# Tuning a minibinder against a DUF4304 protein

The target is a DUF4304 domain-containing protein from Exiguobacterium.

Target sequence: MRSIRFLYIFELNDVKENLMLSQQRKDMITILKREVVPYLRSQQFQGSFPHFRRLQSDQIDLITFQFNRHGGSFIIELAQASAAGFQTYWGEQITPQKMTAHDVDVDARRRLGSHSSYEDGIWFSYESAQSEQDYIRVAQQVIASFEQDVSHGAKK

Starting binder sequence: MSWFDWELPDETPEEAELLERFDRIARRKGPEISEVLRRVYFDYKVYLRRTGLKWTGPDGEEAFAQLQRIAAEKAREYGVDVEEILRLVREVR

Folding the sequences together gives this model.
Amino acid sequence: MRSIRFLYIFELNDVKENLMLSQQRKDMITILKREVVPYLRSQQFQGSFPHFRRLQSDQIDLITFQFNRHGGSFIIELAQASAAGFQTYWGEQITPQKMTAHDVDVDARRRLGSHSSYEDGIWFSYESAQSEQDYIRVAQQVIASFEQDVSHGAKK
Amino acid sequence: MSWFDWELPDETPEEAELLERFDRIARRKGPEISEVLRRVYFDYKVYLRRTGLKWTGPDGEEAFAQLQRIAAEKAREYGVDVEEILRLVREVR
Repeated sequence: MRSIRFLYIFELNDVKENLMLSQQRKDMITILKREVVPYLRSQQFQGSFPHFRRLQSDQIDLITFQFNRHGGSFIIELAQASAAGFQTYWGEQITPQKMTAHDVDVDARRRLGSHSSYEDGIWFSYESAQSEQDYIRVAQQVIASFEQDVSHGAKK
Repeated sequence: MSWFDWELPDETPEEAELLERFDRIARRKGPEISEVLRRVYFDYKVYLRRTGLKWTGPDGEEAFAQLQRIAAEKAREYGVDVEEILRLVREVR
């Protein structure tokens, strides 16, 4: 009887912690949609969170946001593909209007803040965020990192 | 292991379970086998998302057949024992 009650109390504490981590992610995503997505649209990116695409004359620039499944951080994956679209090696045809960075082979993708697929790139941390301004600072770091990026950054 | 730590914000419970199963298998193996399994997982996820098939439902046999094709292709590409990779992906089913 005591051990069953103890396990139940322990289970409730785990649920409470998971709700807090989920709320942090929701708050971060809310701010990214509000502060970063308009920046991406100003740079001619289209799509909806977490996937964005920018059609150039003969290529497509691709962006996908991914979140640490343990909470507290995210990364931004970047890729480029042909404006004609992409055919997977098993025969699936993906049109340029529907393509995401995850359709590109993992060896041909990179993270924002890196130059190659084998580098880690920037981990954008919101683990210590306690106010809206803290989340906004992370969003500002994302924008600054995009502006410095050679392929997905601001057009001249 | 870096892409096993990262998920899309719109992932379904079925996709989360798939990731967990691949991660569990990969943790038991050395870096060469684990790397192949990560590439298999990635391509299988793209296939499932693009076809709309669910690996846990009535489409499970069709999805598993494709997983085996992907697994064999990646094992050959990276010079790893095909039969071992095929054995491991049966644990995802």

All structures and binding effects here are computed, not measured, so they may be mistaken.

## Helix 1 and the target's Y89/W90 loop

Round 1 tries L19E in binder helix 1, where the leucine rests against target R69. The predicted interface is far worse than that of the starting design, which remains the baseline. No reliable pose emerges, so contacts cannot explain why an acid fares so poorly near an arginine.

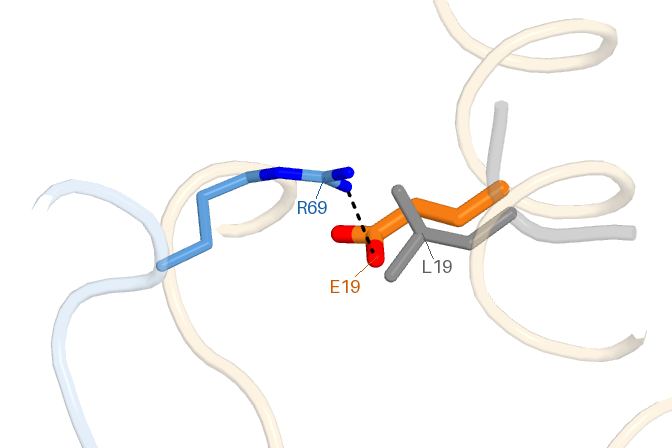
L19E beside target R69, with the old side chain in gray, the new one in orange and target residues in blue. The close-ups each come from a single predicted structure, whose polar contacts are dashed; the text follows the consensus of the predictions, so the two can differ.

Round 2 combines Y47W in helix 2 with Q66I in helix 3. Binder Y47 lies against target W90, which binder Q66 only grazes. The pair is predicted to disfavor binding and is dropped. W47 keeps the W90 contact, I66 finds no steady partner, and binder D23 loses its salt bridge to target R69. This round alone cannot assign the cost to either mutation.

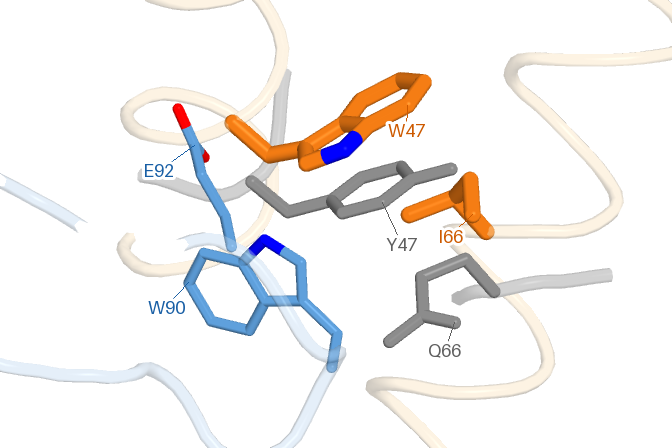
Y47W and Q66I with target W90 and E92.

Round 3 makes L19A, shortening the leucine that leans on target R69. The expected result is enhanced binding, and L19A joins the baseline. Alanine hardly reaches R69, which trades its salt bridge with binder D23 for bridges with binder E7 and E11 and is no longer near the positive binder R27. A small, neutral residue may let the target arginine settle among better partners.

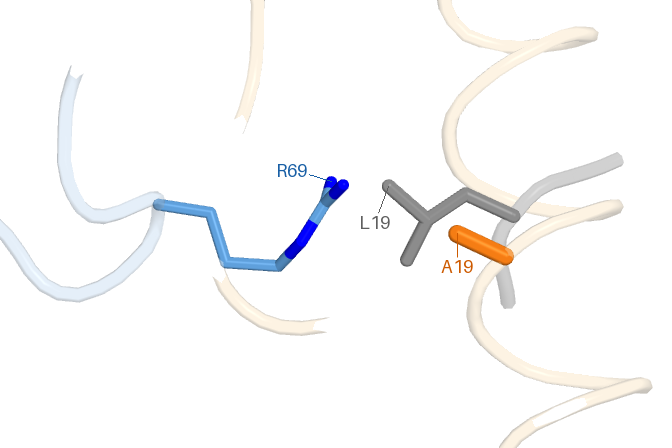
L19A next to target R69.

Round 4 tests D43V in helix 2, where the aspartate sits near another negative charge, target D105. The modelled interface is better than the baseline's, so V43 is kept. Both the valine and binder E73 now contact target Y89. The gain probably comes from removing repulsion while offering the aromatic ring a nonpolar surface.

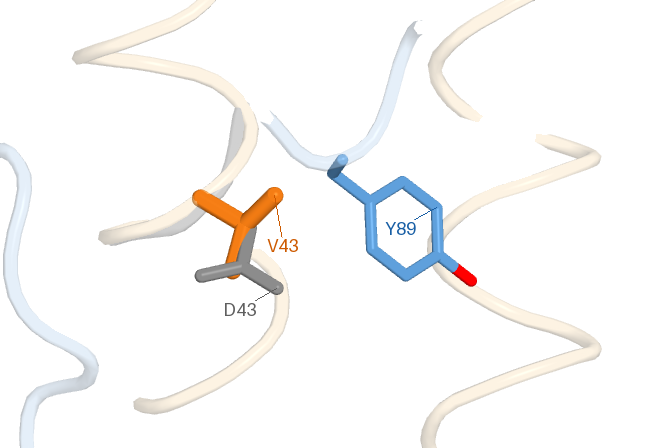
D43V with target Y89.

## Around target R69, W123 and V106

Round 5 introduces A19D, replacing the alanine that just brushes target R69. This disfavors predicted binding, and alanine stays. The aspartate does form a salt bridge with R69, but that may not repay the cost of stripping water from its charge. Both acids tried here lose out, so a nearby opposite charge is not reason enough to add one.

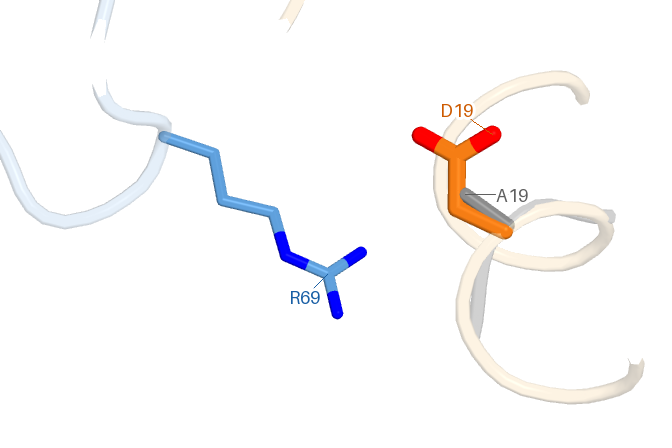
A19D beside target R69.

Round 6 makes W6D in the binder's N-terminal loop. The tryptophan lies across target Q66, F67, N68, F74, I75 and W123. A large impairment of binding is predicted, and the mutation is discarded. There is no dependable pose to inspect, but a short, charged side chain presumably cannot replace a broad ring on these strands.

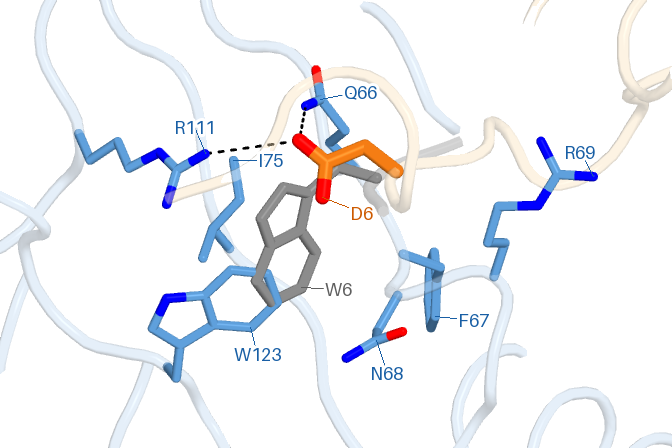
W6D among target Q66, F67, N68, I75 and W123.

Round 7 tries R38F in helix 2, where the arginine makes only glancing contact with target V106. The computed interface improves on the baseline, and F38 is carried forward. The phenyl ring sits against V106, likely giving that hydrophobic side chain better cover than a flexible, charged arginine does.

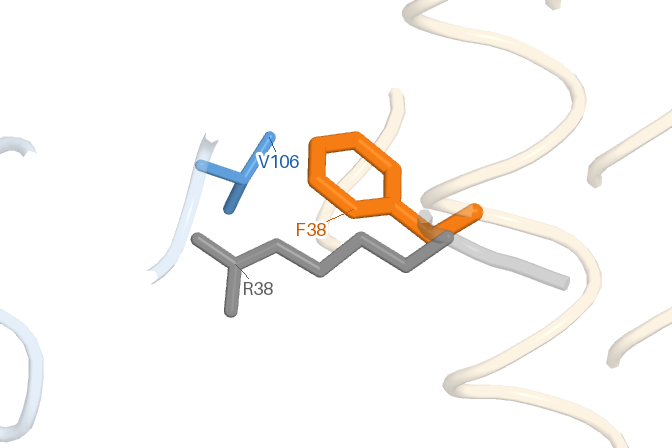
R38F with target V106.

## The N-terminal loop and helix 3

Round 8 tests P9F at a loop proline nestled against target F49, P50 and F67. It is predicted to strongly disfavor binding, so proline stays. Phenylalanine reaches target I29 but gives up F67. Binder E7 also loses its salt bridge to target R69, and binder L8 leaves target H51, suggesting that the larger residue displaces its neighbors.

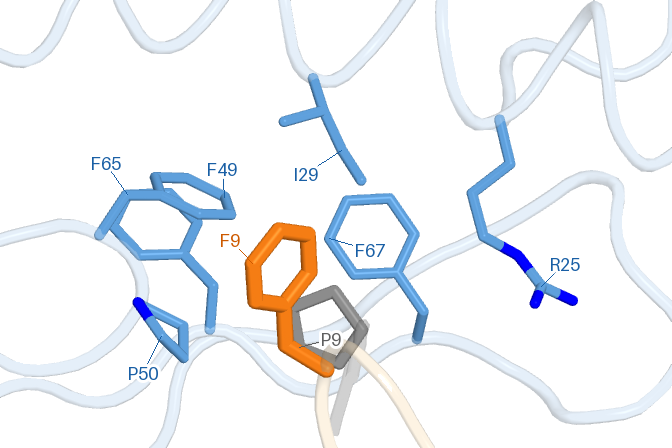
P9F among target I29, F49, P50 and F67.

Round 9 pairs P9M with I70M. The proline contacts target F49, P50 and F67, while I70 in helix 3 touches target Y89. Modelled binding is severely impaired, and neither mutation is kept. No trustworthy pose results. The previous round casts suspicion on position 9, though the two effects are not separated here.

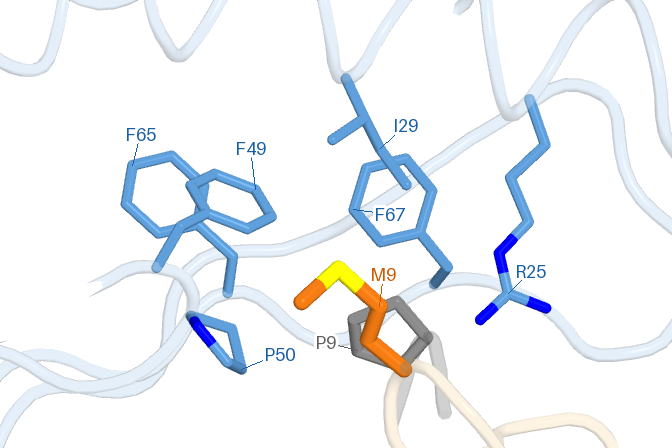
P9M with target I29, F49, P50 and F67.

Round 10 puts W6H at the tryptophan spanning target Q66, F67, N68, F74, I75 and W123. The predicted interface falls far below the baseline, which keeps W6. Histidine holds on to Q66, I75 and W123 and has a backbone hydrogen bond to target R69, but no longer covers F67, N68 or F74. A smaller, more polar ring apparently cannot fill this site.

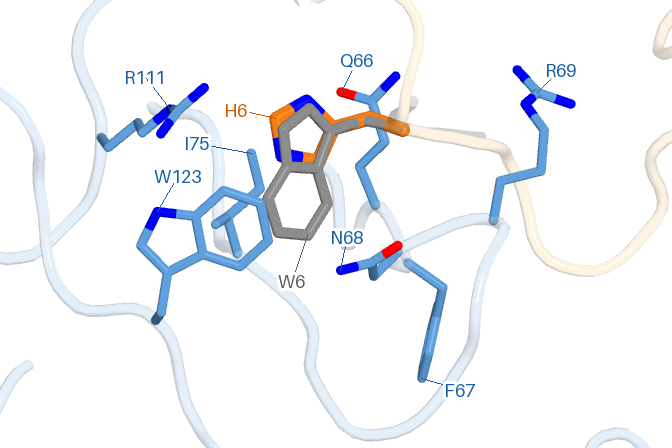
W6H with target Q66, F67, R69, I75 and W123.

Round 11 makes E73D in helix 3, where the glutamate now only skims target Y89. Its predicted influence on binding is neutral, and the baseline is unchanged. Aspartate lies against Y89 and hydrogen bonds to it, a reminder that extra contacts need not bring a benefit.

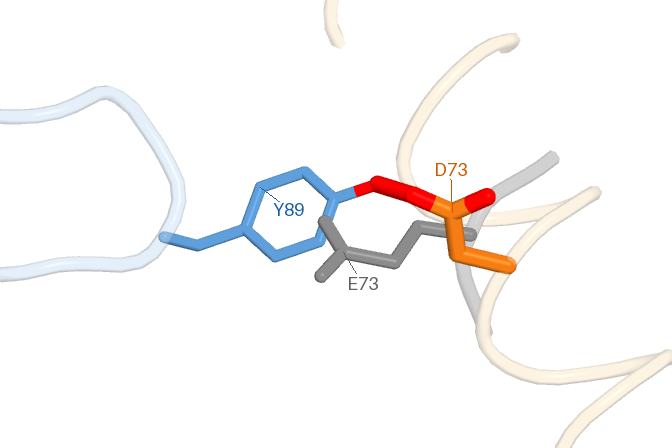
E73D beside target Y89.

Round 12 tries P9L, placing an aliphatic side chain where proline meets target F49, P50 and F67. The expected consequence is much weaker binding, and leucine is rejected. It touches target I29 and F49 but misses P50 and F67, and binder L8 again leaves target H51. Hydrophobicity alone seems no substitute for proline's compact ring and restricted backbone.

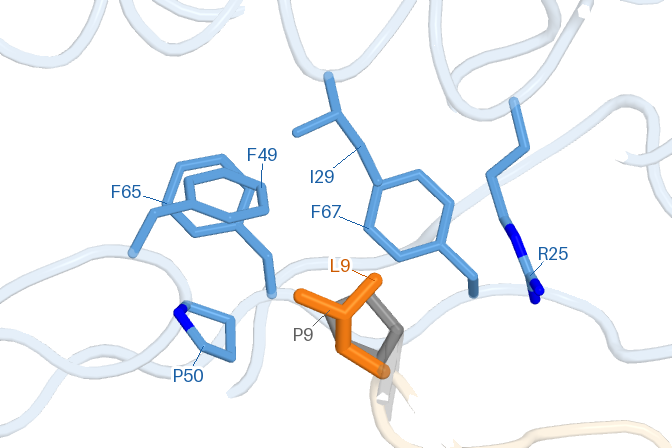
P9L among target I29, F49, P50 and F67.

## The helical face and the loop beside target F67

Round 13 combines F42H in helix 2 with E73R in helix 3. F42 rests on target H102, V106 and R109, while E73 scarcely reaches target Y89. The modelled interface is better than the baseline's, and both mutations are adopted.

Histidine retains the phenylalanine's partners and adds a hydrogen bond to target R109. Arginine lies along target Y89 and hydrogen bonds to its backbone. Binder K74 and E77 also gain hydrogen bonds to Y89, and binder V43 meets target W90. Adding polar bonds without sacrificing packing is a plausible explanation, but neither mutation can be credited alone.

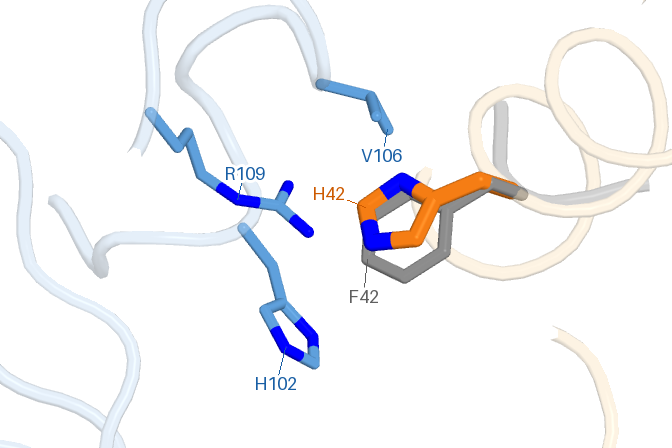
F42H with target H102, V106 and R109.

Round 14 tests E7F in the loop. The glutamate forms salt bridges with target R25 and R69 and pairs backbone to backbone with target F67. The mutation is computed to be neutral for binding, so E7 remains. Phenylalanine preserves the backbone bond and lies against target R25, F67, N68 and R69, while binder D5 gains a hydrogen bond to target H70. These contacts may offset the lost salt bridges.

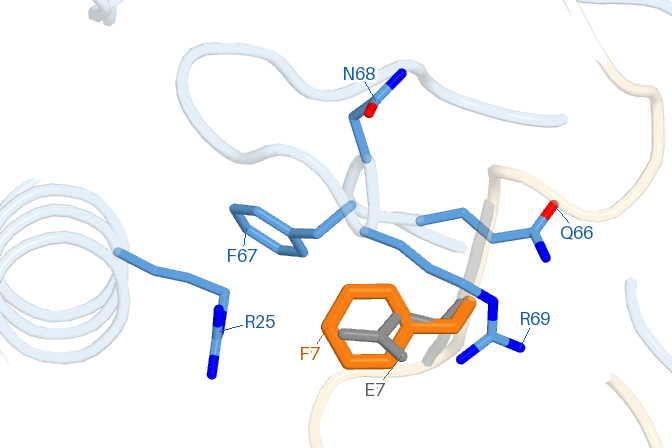
E7F with target R25, F67, N68 and R69.

Round 15 repeats P9F on the updated baseline, where proline still contacts target F49, P50 and F67. A large loss of predicted binding follows, and P9 is retained. The ring again exchanges target F67 for I29, and binder W6 and E7 lose polar bonds to target Q66 and R69, respectively. The revised helices apparently cannot compensate for a disturbed loop.

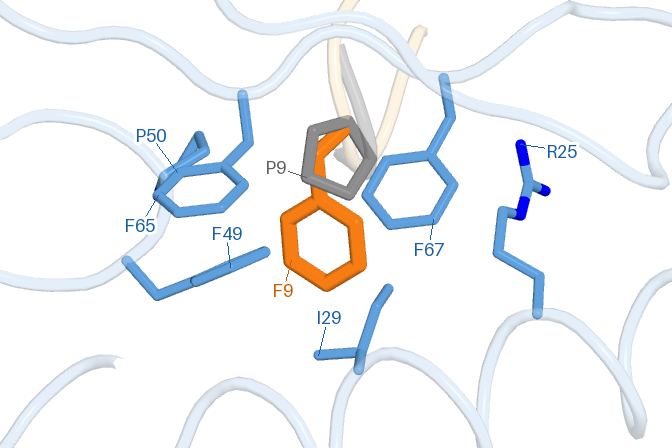
P9F with target I29, F49, P50 and F67.

Round 16 makes F38Y at the helix 2 ring covering target V106. The predicted interface is about equal to the baseline's, so F38 stays. Tyrosine makes the same contact, suggesting that the ring does the work and the hydroxyl adds little.

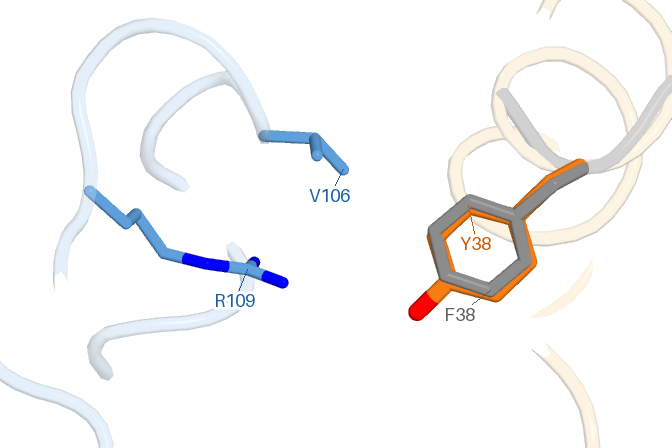
F38Y near target V106 and R109.

Round 17 tries Y47W alone, at the tyrosine lying against target W90. It has a neutral influence on modelled binding and is not adopted. Tryptophan also sits on W90, so either aromatic seems adequate. This points toward binder Q66I as the liability in round 2, although the baseline has changed since then.

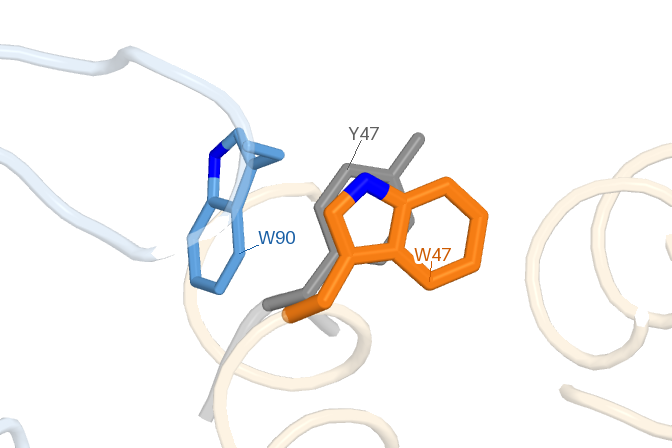
Y47W beside target W90.

Round 18 tests P9M by itself, replacing the proline against target F49, P50 and F67. The prediction is a large impairment of binding, and the baseline stands. Methionine gains target I29 and loses F67, binder L8 leaves target H51, and binder W6 loses its backbone bond to target Q66. Even a flexible side chain seems unable to preserve the loop's fit.

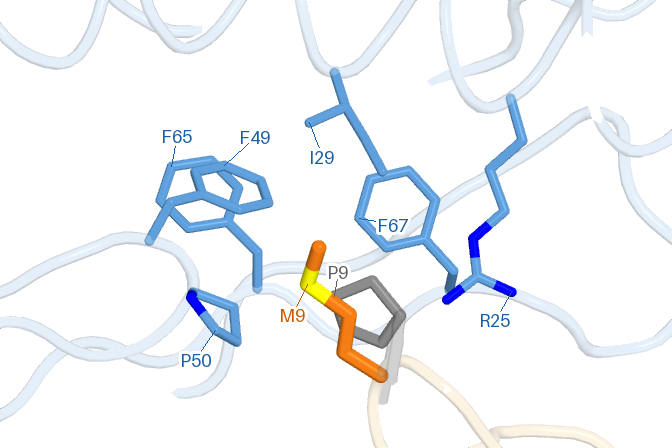
P9M among target I29, F49, P50 and F67.

## The whole interface

The best design carries L19A, R38F, F42H, D43V and E73R. Its interface is confidently modelled, and its predicted binding is far better than the starting design's.

Final binder sequence: MSWFDWELPDETPEEAELAERFDRIARRKGPEISEVLFRVYHVYKVYLRRTGLKWTGPDGEEAFAQLQRIAARKAREYGVDVEEILRLVREVR

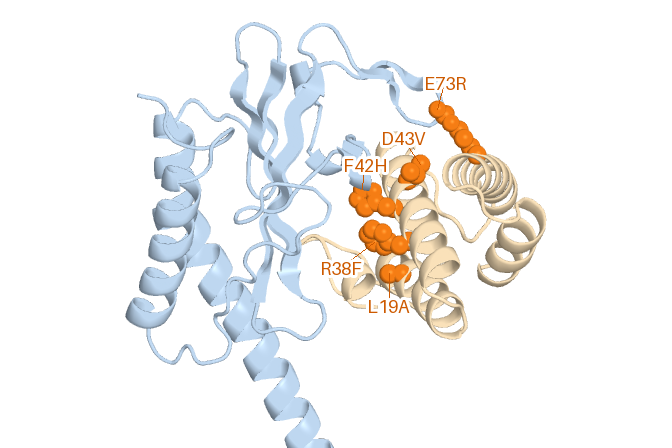
The final complex, with the target in pale blue, the binder in pale orange and the side chains that differ from the start as orange spheres.

In the binder's loop, the predictions favor tryptophan at position 6, spread over the target's strands, and proline at 9, against target F49, P50 and F67. Every replacement tried at either position is costly. Position 7 accepts glutamate or phenylalanine, both of which keep the backbone pairing with target F67.

On the binder's helices, they favor an aromatic at 38 over target V106, a nonpolar valine at 43 against target Y89 and W90, and tyrosine or tryptophan at 47. Histidine at 42 and arginine at 73 are favored as a pair that both packs and hydrogen bonds. Position 19 does best with a small, neutral alanine beside target R69.

The predictions argue against acids at binder positions 19 and 43, smaller side chains at 6, and bulky hydrophobic residues in place of P9.